# Reading a minibinder's interface with FlaF

The surface that the binder covered on FlaF, a flagellar protein from Aquisalinus, was mostly helical. It combined hydrophobic side chains with a stretch rich in glycine and alanine, bordered by polar and charged residues. The 63-residue minibinder laid two helices against it.

Target sequence: MYNSGLAAKAYATSNRETASGKQIELKVFSSITARIAAADTDTVGGFAELAEAMHENVRLWNIIAVDVVDSDNQLSQDLRGMLLQLADFTSRHTMKVLRGEASRDVLVDINKAMIGGLSGIVPDAEEAA

Starting binder: ETQYEDLVELLRDMVRLLADKRRAAAAAGERMSEAEEKFLEALEELLEPVEEFDRAERRRQRQ

Here is the predicted structure of the unmutated complex.
Amino acid sequence: MYNSGLAAKAYATSNRETASGKQIELKVFSSITARIAAADTDTVGGFAELAEAMHENVRLWNIIAVDVVDSDNQLSQDLRGMLLQLADFTSRHTMKVLRGEASRDVLVDINKAMIGGLSGIVPDAEEAA
Amino acid sequence: ETQYEDLVELLRDMVRLLADKRRAAAAAGERMSEAEEKFLEALEELLEPVEEFDRAERRRQRQ
Repeated sequence: MYNSGLAAKAYATSNRETASGKQIELKVFSSITARIAAADTDTVGGFAELAEAMHENVRLWNIIAVDVVDSDNQLSQDLRGMLLQLADFTSRHTMKVLRGEASRDVLVDINKAMIGGLSGIVPDAEEAA
Repeated sequence: ETQYEDLVELLRDMVRLLADKRRAAAAAGERMSEAEEKFLEALEELLEPVEEFDRAERRRQRQ
């Protein structure tokens, strides 16, 4: 569309967005959250979709954990440590869900809260629009 | 015991951390950053449904 072109931006975003990507993180969080919530675990295809979305969710939380360690965030050091614990919970809970031992619902709730809280930490592109 | 117990404890600790920081800032005549205030709000909103999950699971285990 404009200067970055969707194809070029999507490619660069997937590989480089961690450097400054808090705004893209909010959009990705929303997309991943919707996919996790909508997947129909009563079918094999829906379970595969859930697994894919949950693996992407773990990757996203790992990016957030790296960003928090970099100290570029406005968060306190103690809160950074607890965010790392939350990221660890999402990774471990994902494995339980994929083994059929836990419900995905808490991951949806965590992500929805993070979308709200992270919008206060990082200026949202939607606010600019 | 429920599978949500560790998460509830973590969320409560995060809320307590930010609430304590807010109180310490106020005692110093300052305010916590807007980003941290919004994060505290988000955590408090998350805690309620997670605690409900935990309570509902405990009720199921008792029935």

All structures and binding effects described here were predicted by computer, and none was measured at the bench. At each step a script mutated the incumbent, the best design so far, and mutations were carried forward only when the variant replaced it. Residues numbered up to 63 below belong to the binder, and higher numbers to FlaF.

## Helix 1 beside the target's Met82 and Gln85

Step 1, p.Asp13Ala, was expected to leave binding about the same, so the starting design stayed. Both aspartate and alanine rested against the target's Met82, suggesting that the carboxylate added little.

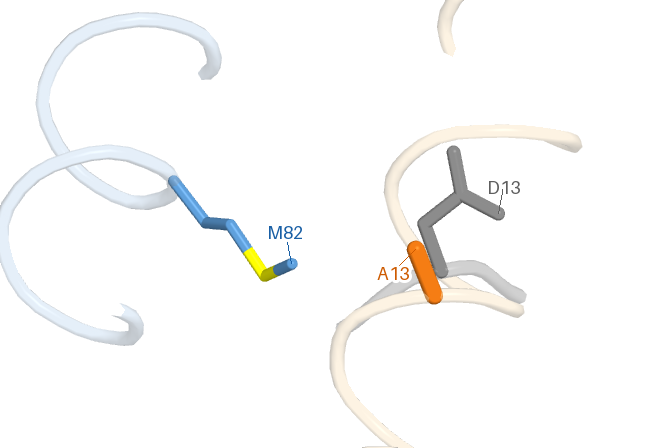
The p.Asp13Ala mutation beside FlaF Met82, with the old side chain gray, the new one orange and target residues blue. Dashes in these pictures mark polar contacts in a single prediction; the description keeps to bonds found in a majority of the models.

Step 2, p.Met14Asn, was expected to give a far stronger binder and became the incumbent. Methionine had touched the target's Met82 and Leu83, whereas asparagine kept Met82 and hydrogen-bonded to Gln85. Elsewhere, binder Lys21 gained a salt bridge with Asp78 and Glu36 a hydrogen bond to Ser76, although Glu36 also neared the like-charged Asp78 and Leu17 left Met82. The shorter, polar side chain may have let the helices settle differently.

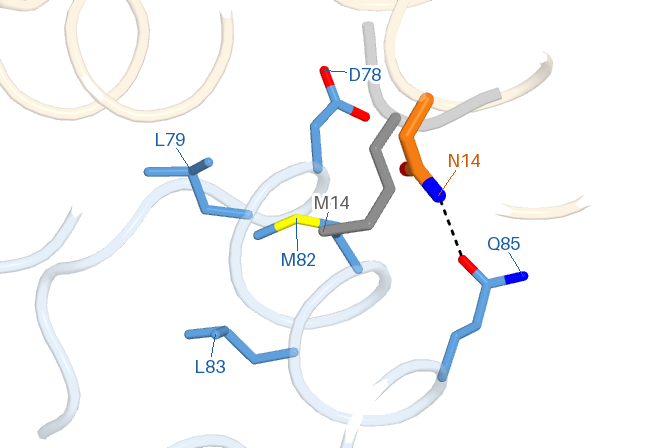
The p.Met14Asn mutation with FlaF Asp78, Leu79, Met82, Leu83 and Gln85.

With p.Leu10Ile in step 3, the design was expected to be a stronger binder, and the mutation was kept. Isoleucine retained leucine's contact with the target's Gln85 but gave up Leu86. Binder Gln3 gained a hydrogen bond to the Ser103 backbone, Asp6 met Phe89, and Leu7 reached Val106. Branching closer to the backbone perhaps helped seat the binder's N-terminal end.

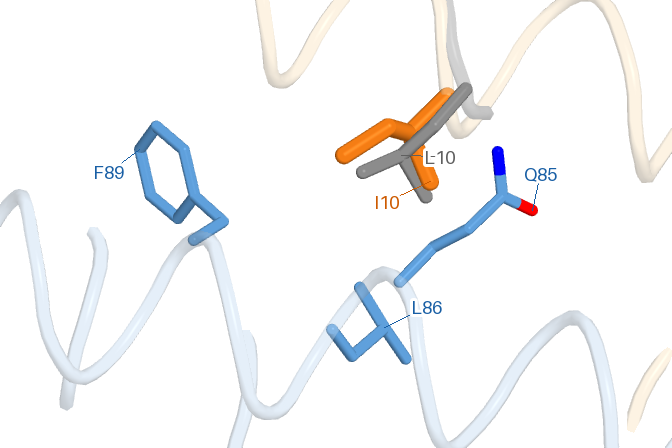
The p.Leu10Ile mutation near FlaF Gln85, Leu86 and Phe89.

## Around the target's glycine-rich stretch and Leu79

Step 4 introduced p.Glu34Arg, with essentially no change in expected binding, and the incumbent stayed. Glutamate had only grazed the target's Gly120. Arginine lay against it and hydrogen-bonded to the backbone of Ser119 and Gly120, but such bonds may barely repay the cost of displacing water and ordering a flexible side chain.

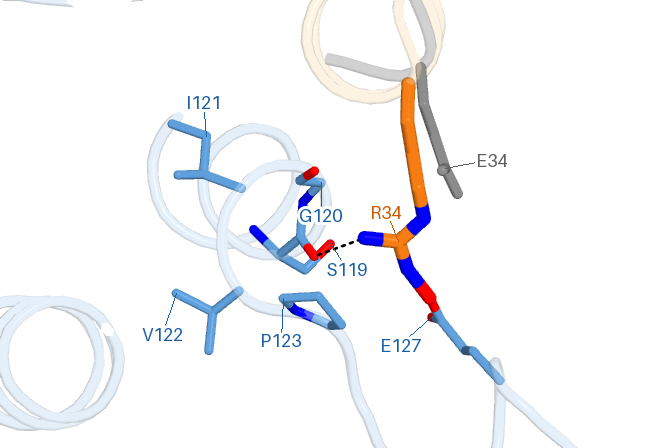
The p.Glu34Arg mutation with FlaF Ser119, Gly120, Ile121 and nearby residues.

In step 5, p.Leu17Asn/p.Leu18Tyr/p.Phe39Ile was expected to make a far weaker binder and was discarded. Leu17 had contacted the target's Asp78, Leu18 had skimmed Asp78 and Leu79, and Phe39 had nestled among Leu79, Met82, Leu83, Met114 and Gly117. The variant could not be placed reliably. Losing the aromatic ring was a plausible cause, though this step did not isolate it.

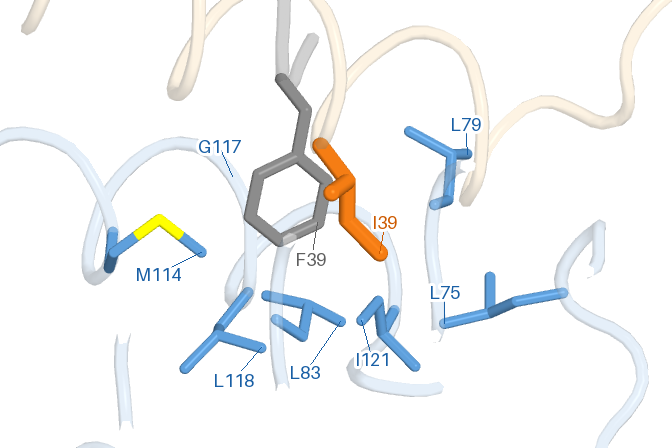
The p.Phe39Ile mutation among FlaF Leu79, Leu83, Met114, Gly117 and Leu118.

Step 6 combined p.Leu17Ile/p.Ala27Gly/p.Glu34Arg, was expected to bind about as well as the incumbent, and was not kept. Ile17 preserved the contact with the target's Asp78, position 27 had no stable partner before or after, and Arg34 leaned on Gly120. Binder Leu18 also settled against Leu79, without evident net benefit.

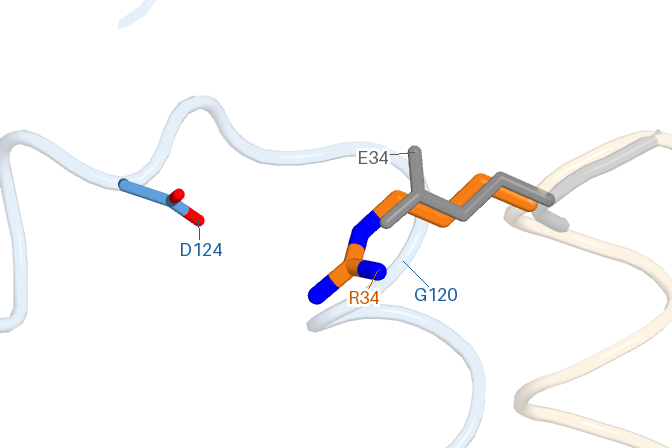
The p.Glu34Arg mutation beside FlaF Gly120 and Asp124.

From p.Ala42Gln, in step 7, a much weaker binder was expected, so alanine stayed. Glutamine kept alanine's contact with the target's Ala113 and added Gly116. However, the N-terminal contacts gained in step 3 all disappeared. Extra bulk against this closely approached surface may have shifted the whole binder.

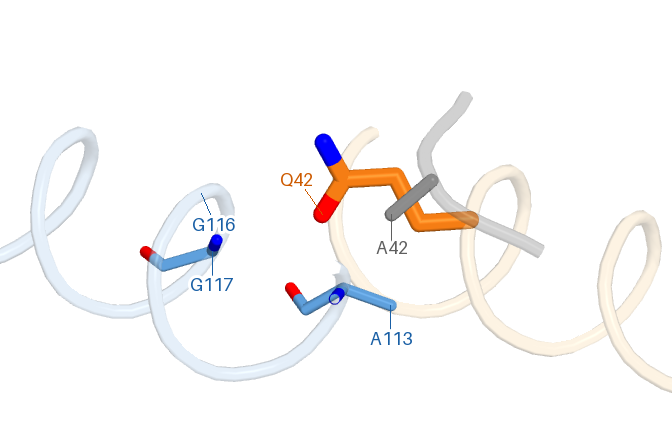
The p.Ala42Gln mutation facing FlaF Ala113, Gly116 and Gly117.

Step 8, p.Ile10Ser/p.Ala35Val/p.Leu46Trp, was expected to yield a far weaker binder and was dropped. In the incumbent, Ile10 met the target's Gln85, Ala35 met Ile121, and Leu46 lay against Asp109, Ile110 and Ala113. No dependable complex emerged for the variant. Lost packing on helix 1, crowding on helix 2, or both could have been responsible.

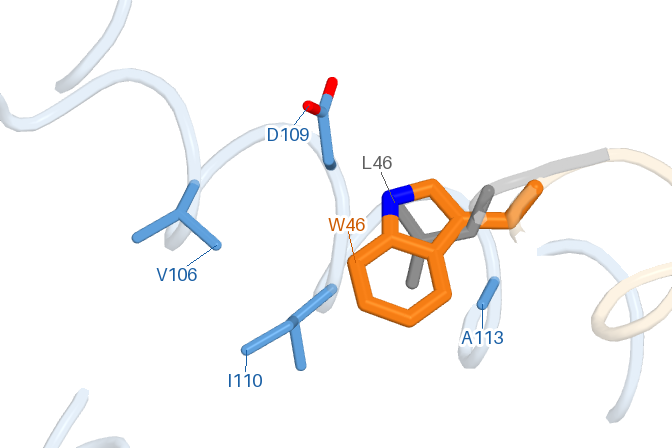
The p.Leu46Trp mutation near FlaF Val106, Asp109, Ile110 and Ala113.

## Helix 1 and the binder's N-terminal end

Step 9 tried p.Asn14Phe, which was expected to be a much weaker binder and was rejected. Phenylalanine touched the target's Gly81, Met82 and Gln85 but could not reproduce asparagine's hydrogen bond. Binder Gln3 also lost His93, and Phe39 lost Leu83. Together with step 2, this suggested that position 14 suited a compact polar group better than a large hydrophobic one.

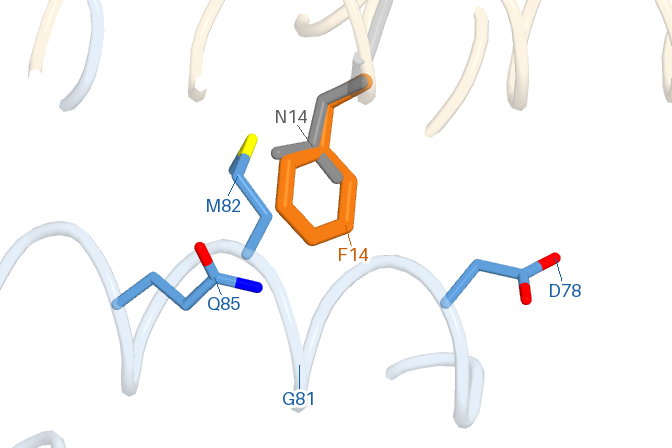
The p.Asn14Phe mutation with FlaF Asp78, Gly81, Met82 and Gln85.

After p.Tyr4Met in step 10, the design was expected to be a far weaker binder, and tyrosine remained. Either side chain contacted the target's Val106, but the neighbors rearranged. Binder Gln3 traded Ala102 and its Ser103 backbone bond for Lys96 and a hydrogen bond to His93, while Asp6 lost Phe89 and Leu18 gained Leu79. The rigid ring may have held this end in register.

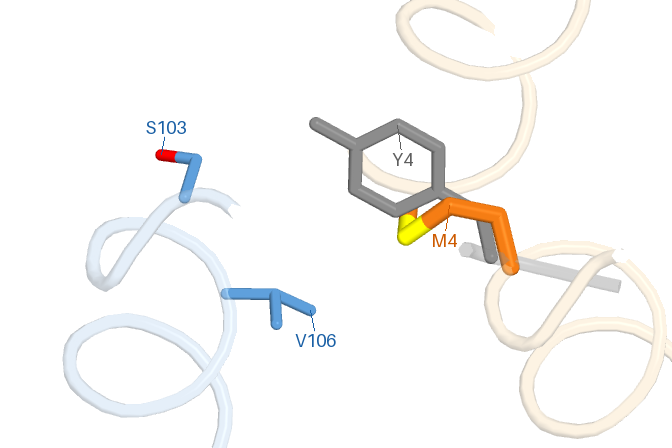
The p.Tyr4Met mutation beside FlaF Ser103 and Val106.

Step 11 brought p.Gln3Leu/p.Leu7Trp/p.Leu18Asp, expected to be a much weaker binder and set aside. Its position on FlaF was uncertain. Leucine lacked the amide of Gln3, which had bonded to the target's Ser103. Tryptophan might have overfilled Leu7's place among Phe89, Val106 and Ile110, and Asp18 might have been repelled by Asp78. These effects could not be separated.

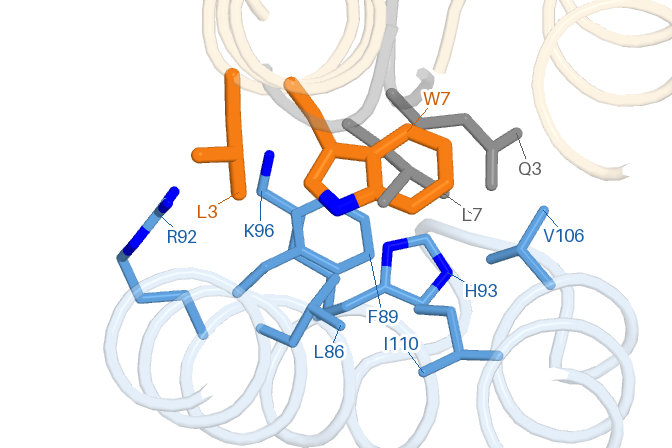
The p.Gln3Leu/p.Leu7Trp mutations, overlaid on the earlier design's pose, with FlaF Phe89, His93, Val106 and Ile110.

## The edge at the target's Ser76 and Asp78

In step 12, p.Glu36Arg was expected to produce a far weaker binder, leaving the incumbent in place. Glutamate had hydrogen-bonded to the target's Ser76 and touched Leu79 while sitting near the negative Asp78. Reversing its charge could in principle have relieved repulsion, yet the variant found no convincing bound arrangement.

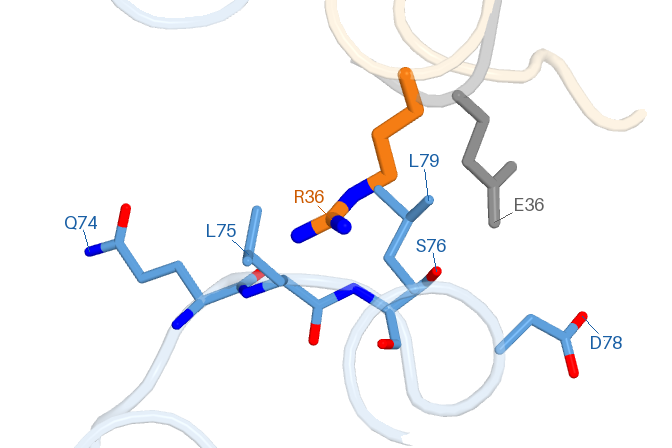
The p.Glu36Arg mutation, overlaid on the earlier design's pose, with FlaF Ser76, Asp78 and Leu79.

Step 13, p.Glu36Leu, was also expected to give a far weaker binder and was discarded. Leucine removed the charge near the target's Asp78 and offered a hydrophobic partner for Leu79, but no reliable placement resulted. Neither arginine nor leucine could accept a side-chain hydrogen bond from Ser76, so that bond plausibly outweighed the repulsion.

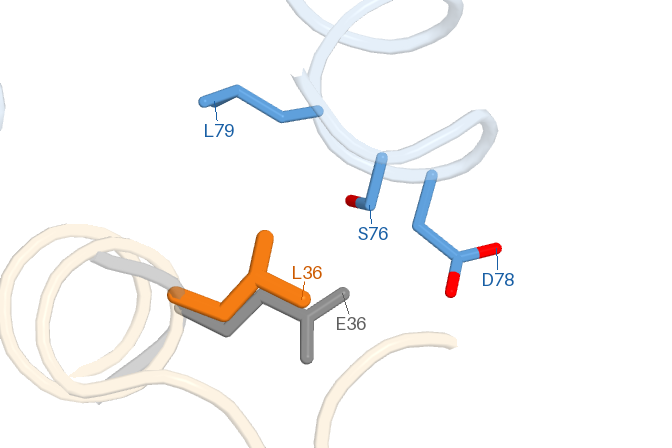
The p.Glu36Leu mutation near FlaF Ser76, Asp78 and Leu79.

For p.Asp6Glu/p.Glu36Ser/p.Phe39Leu, in step 14, the expectation was a much weaker binder, and nothing was kept. Asp6 had touched the target's Phe89 and formed a salt bridge with Arg92. The mutations lengthened that side chain, shortened the partner of Ser76 and removed the ring beside Met114. The modelled complex was too uncertain to show which mattered.

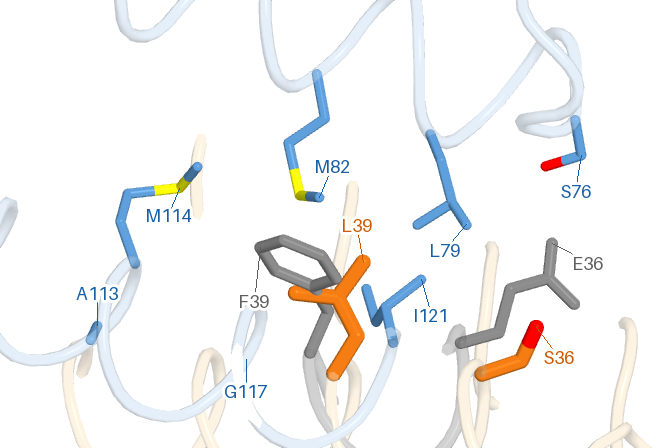
The p.Glu36Ser/p.Phe39Leu mutations with FlaF Ser76, Leu79, Met82, Met114 and Gly117.

Step 15 made p.Lys21Thr, which was expected to be a far weaker binder and was rejected. Lysine's salt bridge with the target's Asp78 gave way to a glancing contact from the short, neutral threonine. Binder Gln3 lost His93 and its Ser103 bond, and Asp6 lost Phe89, so the charge pair may have steadied the whole of helix 1.

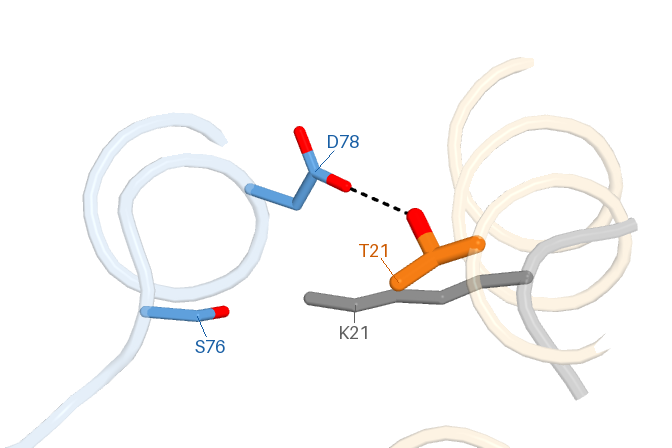
The p.Lys21Thr mutation beside FlaF Ser76 and Asp78.

## Helix 2 along the target's Ile110 to Gly120

With p.Leu46Val in step 16, a much weaker binder was expected, and leucine stayed. Valine still met the target's Asp109 and Ala113 but no longer reached Ile110, and binder Lys38 lost Gly117. Hydrophobic character apparently needed sufficient length here.

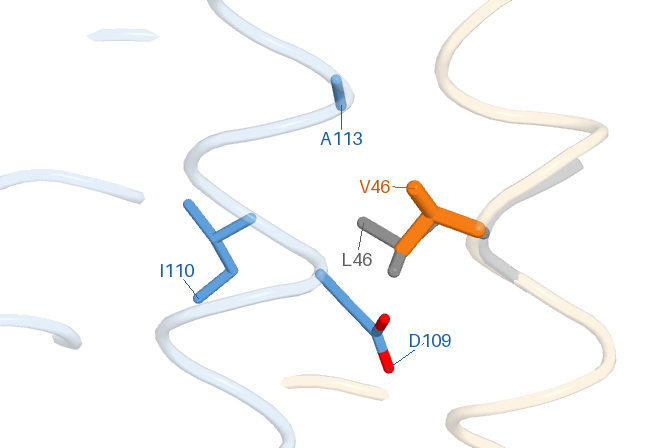
The p.Leu46Val mutation facing FlaF Asp109, Ile110 and Ala113.

Step 17, p.Phe39Leu alone, was expected to make a far weaker binder and was dropped. Without the ring that had spanned the target's Leu79, Met82, Leu83, Met114 and Gly117, the binder had no well-defined position. Leucine was probably too small, or too differently shaped, to fill that space.

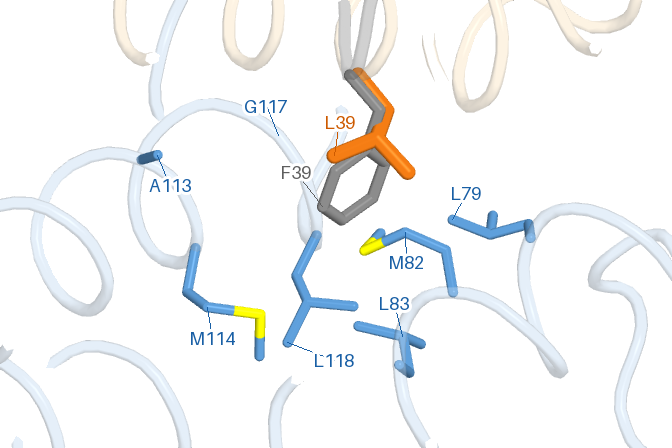
The p.Phe39Leu mutation among FlaF Leu79, Met82, Leu83, Met114 and Gly117.

Step 18, p.Glu34Tyr/p.Lys38Arg/p.Ala42Gln, was expected to give a stronger binder and became the incumbent. Tyr34 lay on the target's Gly120, which glutamate had only brushed. Lys38 had touched Gly117 and Gly120, whereas Arg38 kept Gly120 and hydrogen-bonded to the Gly116 backbone. Gln42 added Gly116 to its Ala113 contact, Glu36 packed against Ser76, and Phe39 reached Leu118. Glycine leaves its backbone accessible, which may have suited a flat ring and a hydrogen-bond donor. Because Gln42 alone had fared badly in step 7, its effect appeared to depend on its neighbors, and no single mutation could take the credit.

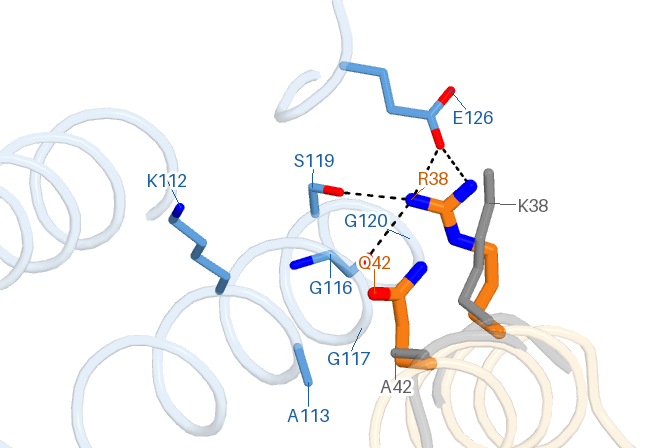
The p.Lys38Arg/p.Ala42Gln mutations with FlaF Ala113, Gly116, Gly117 and Gly120.

## The interface as a whole

The best design carried p.Leu10Ile/p.Met14Asn/p.Glu34Tyr/p.Lys38Arg/p.Ala42Gln and was expected to be a far stronger binder than the start, with a confidently predicted interface.

Final binder: ETQYEDLVEILRDNVRLLADKRRAAAAAGERMSYAEERFLEQLEELLEPVEEFDRAERRRQRQ

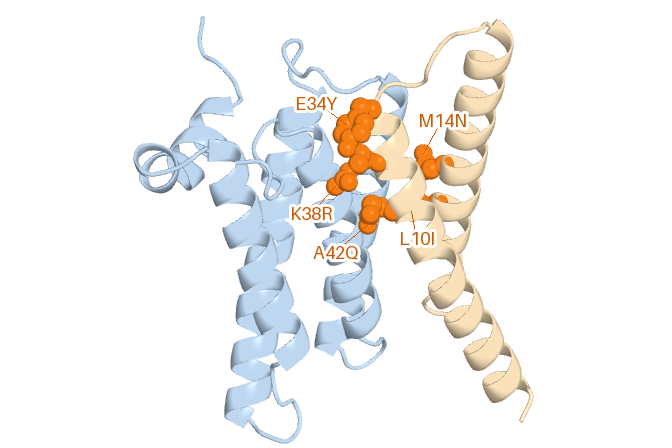
The final complex, with FlaF pale blue, the binder pale orange and side chains that differ from the start as orange spheres.

The predictions favored closely fitted hydrophobic side chains on the binder: an aromatic Phe39 between the target's Leu79, Met82 and Met114, a Leu46 long enough to reach Ile110, a Tyr4 ring on Val106, and a branched Ile10 beside Gln85. Leu7 also lay in the interface, though it was never changed alone.

Around these, they favored specific polar partners: a small amide at binder position 14 for Gln85, a positive Lys21 for Asp78, and a hydrogen-bond-accepting Glu36 for Ser76. Along the glycine-rich stretch, Tyr34, Arg38 and Gln42 were favored as a set.

They argued against shrinking Phe39 or Leu46, swapping Tyr4 for flexible methionine, placing a large hydrophobic residue at position 14, removing the charge of Lys21, introducing Gln42 alone, or replacing Glu36 merely because a like charge lay nearby.